The binder covers a largely helical patch of its target, a DUF6706 family protein from Pedobacter. Acidic and polar side chains mix there with a few hydrophobic ones, and neighbouring loops extend the surface. The binder is an antibody Fv with a heavy chain (HC) and a light chain (LC), each numbered sequentially rather than by an antibody scheme.

Target: MTIGNYIKSKLNKFQFSIEDAELEAELINQDLSAATEYTKDHLIPIKKVLISIIPELLLAPDISEGDFSIKYKVDGIKAYYSLLCNDTGLPDIYNPSQDAIVDRSDIW

Starting design: VH: EVQLLESGGRLVQPGGSLTLSCAASGFTFGDRSMSWLRQAPGKGLEWVSGILRDGSRTYYAASVKGRFTISRDNSKNTLYLQMNSLTADDTAVYYCAKGGENFPGIAYLAYWGQGTLVTVSS VL: DIQMTQSPSTLSASVGDRVNITCRASQSIRRHLAWYQQKPGKAPKFLMYKGSYLDTGVPSRFSGSGSGTEFTLTISSLQPDDFATYYCQHVLKPPYTFGQGTKVEIK

All structures and changes in binding here are computed, and none has been confirmed by measurement. Each design is built on, and compared with, the best so far, called the template.

Q: LC R31, in CDR-L1, lies at the fringe of target E56 and L59. Is LC R31I predicted to weaken or strengthen binding?

A: Weaken it. The variant yields no reliable model of the complex, so its contacts are unknown. A flexible positive side chain may suit the neighbourhood of a glutamate better than a branched hydrophobic one. The starting design remains the template.

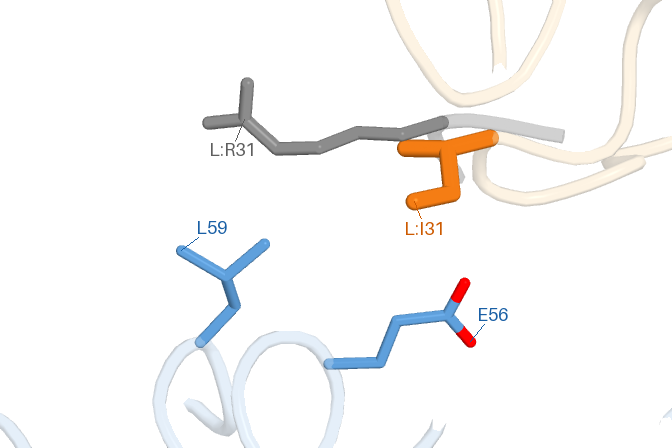
LC R31I beside target E56 and L59, with the old side chain gray, the new one orange and target residues blue. Each close-up shows one of several predicted models, with close polar atoms joined by dashes; the text goes by what most predictions agree on, which may be fewer bonds.

Q: HC R57, in CDR-H2, forms a salt bridge with target E24. Judge the HC R57K variant: does predicted binding drop?

A: No, it holds about steady. Lysine makes the same salt bridge, so either positive side chain seems to serve. The template keeps arginine.

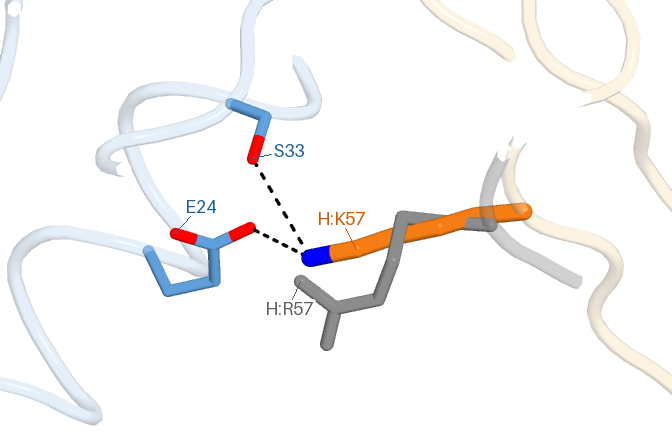
HC R57K with target E24 and S33.

Q: LC R30, in CDR-L1, rests against target E22 and E56 and forms a salt bridge with E22. Rank LC R30Y against the template: which is predicted to bind more strongly?

A: The variant appears stronger. Tyrosine lies along target E19, A21 and E22 and hydrogen-bonds to E19. The binder also shifts: HC F103 meets target N29, LC H32 meets target A25, and LC K50 bonds to the backbone of target S52. The salt bridge from HC R57 is lost, as are contacts from HC N102 and I106.

A broad ring with a polar tip may fit this edge better than a charge does, though the shift could contribute too. LC R30Y joins the template.

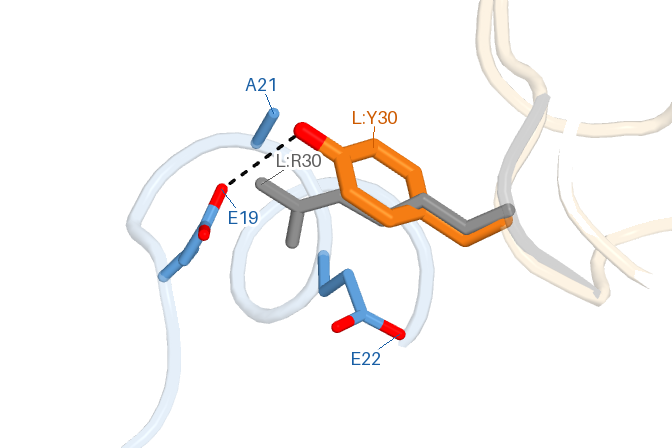
LC R30Y with target E19, A21 and E22, the old binder laid onto the new pose.

Q: HC L52, in CDR-H2, sits against target D31. Would you expect HC L52F to loosen the binder's hold?

A: No, it is predicted to tighten it greatly. Phenylalanine still lies against target D31, but the binder settles differently. HC I106 regains target I28, LC R31 reaches target L59, and LC H32 hydrogen-bonds to target E22, while LC Y30 gives up its bond to target E19 and its contact with A21.

The larger, flatter side chain may fill the space beside the target loop and seat the whole Fv better. HC L52F is carried forward.

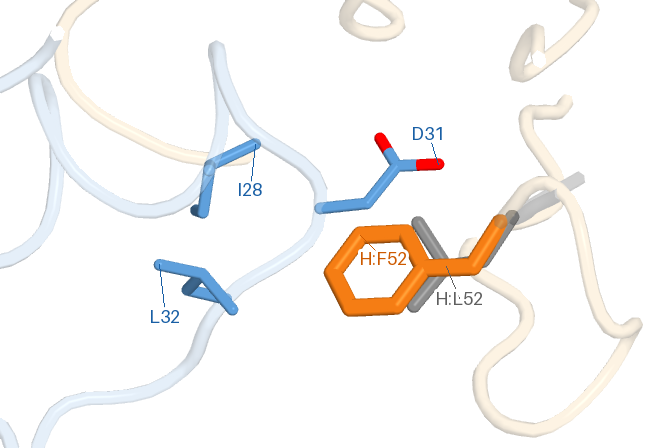
HC L52F with target I28, D31 and L32.

Q: HC G105, in CDR-H3, makes a backbone-to-backbone hydrogen bond with target N29. Evaluate HC G105S: is the prediction a better, worse or equivalent binder?

A: A worse binder. Serine only grazes target N29, the backbone bond is gone, and the binder shifts, bringing LC Y30 back against target A21. Glycine probably permits a close approach or a backbone shape that even a small side chain disturbs. The template keeps glycine.

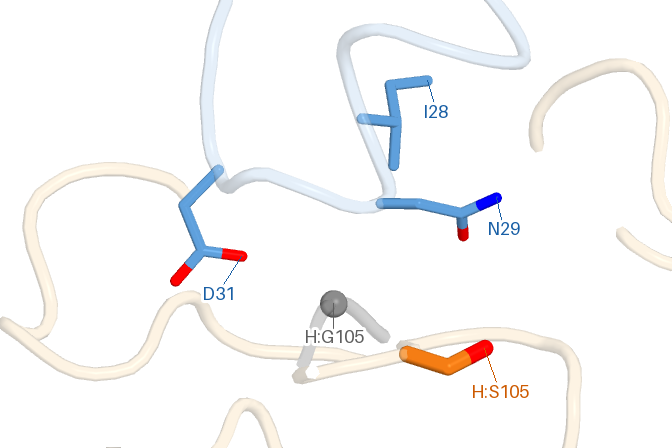
HC G105S with target I28, N29 and D31.

Q: LC P94, in CDR-L3, leans on target I28. Does LC P94V weaken or strengthen predicted binding?

A: Neither; it is about steady. Valine makes no lasting contact with the target, but HC F52 and Y59 now cover target I28, which may compensate. Proline stays in the template.

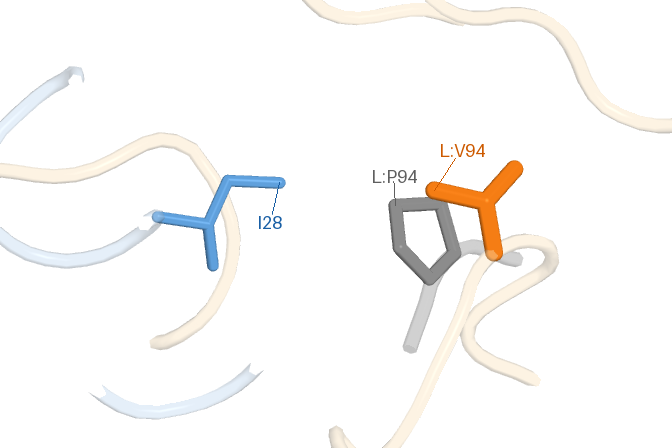
LC P94V with target I28.

Q: HC F52 lies against target D31. Judge the HC F52N variant: does binding drop in the prediction?

A: Yes, it drops. Asparagine hardly reaches target D31, and LC K50 loses contact with target E56. A new salt bridge between HC R57 and target D31 does not make up the difference. With phenylalanine ahead of both leucine and asparagine, this position seems to reward a broad surface, even beside an acid. The template is unchanged.

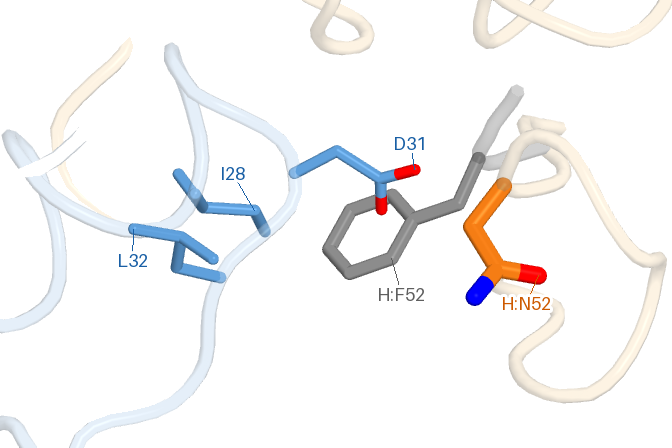
HC F52N with target I28, D31 and L32.

Q: HC S33, in CDR-H1, hydrogen-bonds to target D31. HC R53, in CDR-H2, holds that aspartate through a salt bridge, a backbone hydrogen bond and close contact, and also bonds to the backbone of target Q30. LC L92, in CDR-L3, touches target A21. Rank HC S33F + HC R53K + LC L92V against the template: which should bind more strongly?

A: The template, by a wide predicted margin. No dependable binding arrangement emerges for the variant. A bulky ring replacing the small serine could crowd target D31, but the three mutations cannot be judged separately. None is kept.

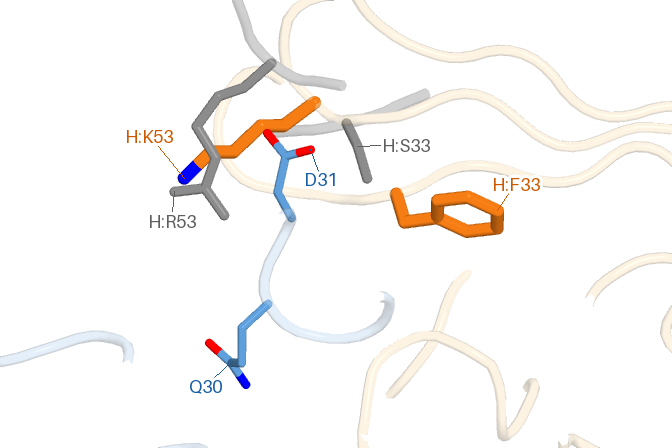
HC R53K + HC S33F with target Q30 and D31.

Q: HC R53 engages target Q30 and D31, HC R57 now hydrogen-bonds to target S33, and HC A107, in CDR-H3, brushes target N29. Would you expect HC R53S + HC R57H + HC A107G to loosen the hold?

A: Yes, the modelled hold loosens. The new serine hydrogen-bonds to target D31 but offers no salt bridge, the histidine only skims target S33, and the glycine has no lasting contact. LC Y30 regains its bond to target E19, while LC H32 loses its bond to target E22. Thinner contact around the target loop may be responsible, though no single mutation can be blamed. The template stands.

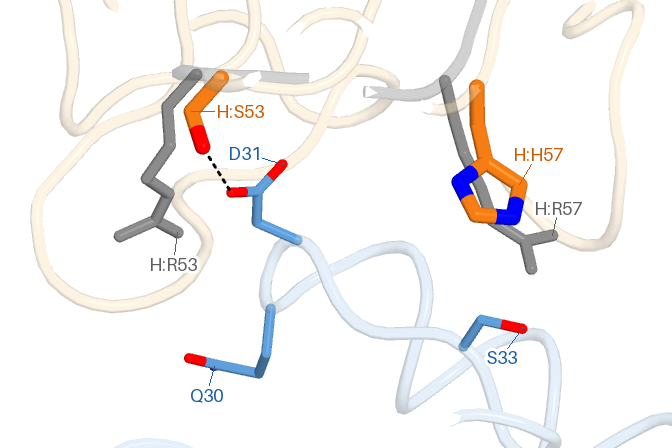
HC R53S + HC R57H with target Q30, D31 and S33.

Q: HC R53 pairs with target D31 and bonds to the backbone of target Q30. Evaluate HC R53Y alone: better, worse or equivalent in predicted binding?

A: A much worse binder. Tyrosine rests against target D31 with none of arginine's polar bonds, although HC N102 gains a backbone bond to target Q30. The rigid ring may fit poorly against this loop, so the lost charge need not be the main cause. The template keeps arginine.

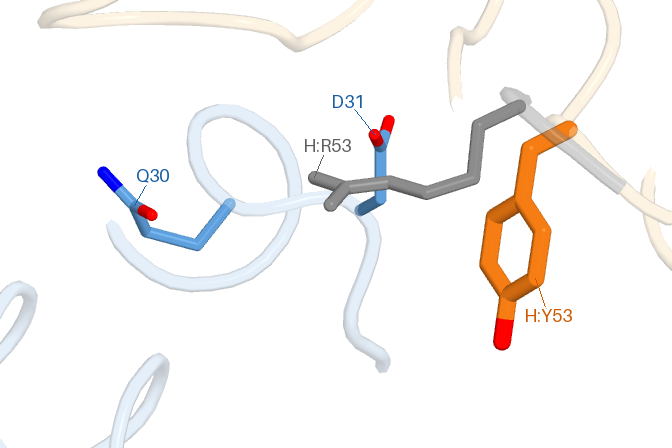
HC R53Y with target Q30 and D31.

Q: In CDR-H3, HC N102 is only in marginal contact with target Q30 and L90, as HC A107 is with target N29. LC H32, in CDR-L1, hydrogen-bonds to target E22 and lies against A25 and E26. Is HC N102R + HC A107G + LC H32F predicted to weaken or strengthen binding?

A: Strengthen it. The arginine bonds through its backbone to target Q30, lies along L90 and hydrogen-bonds to the backbone of P91. The phenylalanine covers target E22, A25 and E26, and the glycine makes no persistent contact.

As the binder shifts, HC E101 bonds to target K48, HC F103 meets target S52, and LC Y30 bonds to target E19. HC R53 keeps only its salt bridge to target D31, and HC I106 leaves target I28. Arginine's reach and the ring's fit on the helix are both plausible gains, but neither is isolated. All three mutations enter the template.

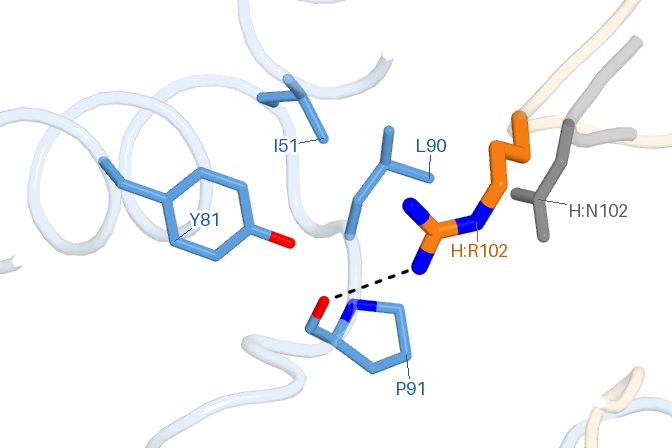
HC N102R with target I51, Y81, L90 and P91.

Q: HC S33 hydrogen-bonds to target D31, HC P104 in CDR-H3 sits against target Q30, and LC Y96 in CDR-L3 grazes target I28 and N29. Judge HC S33G + HC P104R + LC Y96F: does predicted binding drop?

A: No, it stays about level. The glycine lacks serine's bond, the arginine makes a backbone bond with target N29 but brings its positive charge near target K48, and the phenylalanine settles on target I28. HC F52 and R53 gain contacts, while HC R102, HC F103 and LC Y53 lose some. Gains and losses may cancel, and the template is retained.

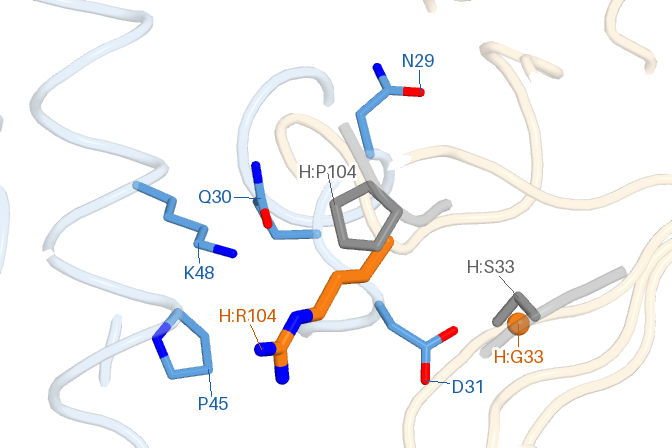
HC P104R + HC S33G with target N29, Q30, D31, P45 and K48.

Q: HC S33 offers its hydroxyl to target D31. Rank HC S33T against the template: which has the stronger computed binding?

A: The template. Threonine also has a hydroxyl, yet it holds no stable contact with the target. HC R102 loses its bond to target P91, and LC Y53 comes away from target P55 and I93. Since the design with glycine here held level, crowding by the extra methyl group seems likelier than the missing bond alone. Serine stays.

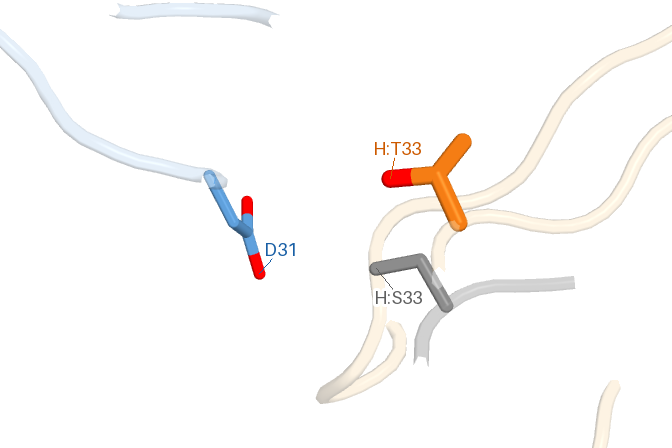
HC S33T with target D31.

Q: HC R57 now just brushes target S33, HC P104 rests on target Q30, and HC A110, in CDR-H3, has no regular target contact. Would you expect HC R57D + HC P104Q + HC A110D to loosen the hold?

A: Yes, it is predicted to loosen sharply. The complex cannot be modelled reliably, so contacts offer no explanation. Added negative charge could repel this acidic surface, or the changes could reshape CDR-H3. None is carried forward.

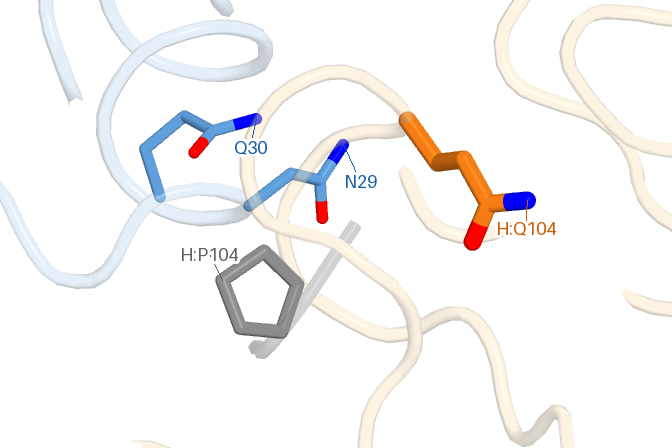
HC P104Q with target N29 and Q30, the variant laid onto the earlier design's pose.

Q: HC R53 forms a salt bridge with target D31. Evaluate HC R53G: a better, worse or equivalent binder by prediction?

A: Roughly equivalent. Glycine makes no sustained target contact, and HC F103 picks up target N29. The salt bridge appears dispensable in this template. That suggests tyrosine suffered from its bulk, though it was tried when arginine had a larger role. The template is unchanged.

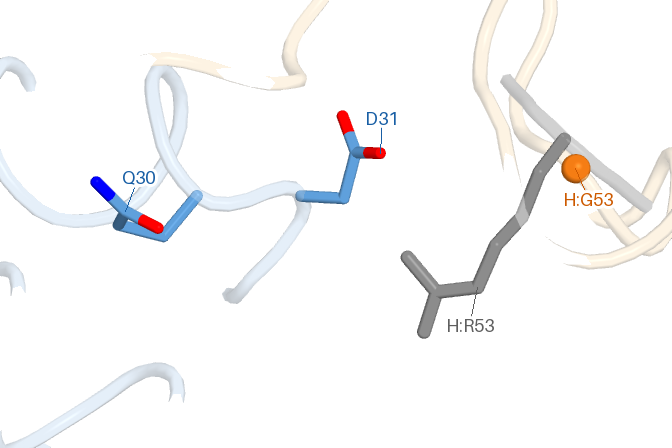
HC R53G with target Q30 and D31.

The best design carries HC L52F + HC N102R + HC A107G + LC R30Y + LC H32F, and is predicted to bind far more strongly than the starting design.

Final design: VH: EVQLLESGGRLVQPGGSLTLSCAASGFTFGDRSMSWLRQAPGKGLEWVSGIFRDGSRTYYAASVKGRFTISRDNSKNTLYLQMNSLTADDTAVYYCAKGGERFPGIGYLAYWGQGTLVTVSS VL: DIQMTQSPSTLSASVGDRVNITCRASQSIYRFLAWYQQKPGKAPKFLMYKGSYLDTGVPSRFSGSGSGTEFTLTISSLQPDDFATYYCQHVLKPPYTFGQGTKVEIK

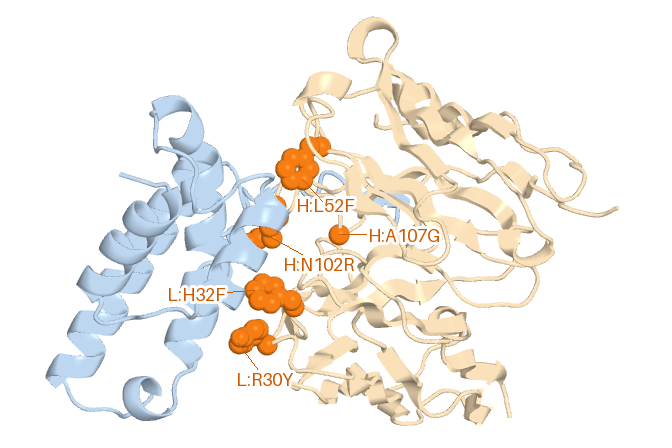
The whole final complex, with the target pale blue, the binder pale orange and side chains that differ from the start as orange spheres.

Around target D31, the predictions favor a broad aromatic at HC 52 and a small residue, such as serine, at HC 33. Across target N29 and Q30, they favor glycine at HC 105 for its backbone bond. Along target E19 to E26, they favor tyrosine at LC 30. Phenylalanine at LC 32 and a long arginine at HC 102, reaching target L90 and P91, are supported only as a set with HC G107.

Near target E56, the models prefer arginine to isoleucine at LC 31. LC K50 and Y53 also engage that helix, HC E101 pairs with target K48, and LC framework residues cradle target W108, although none of these was varied. HC 57 accepts lysine, LC 94 accepts valine, and HC 53 can do without its charge.

The predictions argue against branching or bulk at HC 33, a small polar residue at HC 52, tyrosine at HC 53, serine at HC 105 and, more tentatively, extra acids facing this already acidic surface.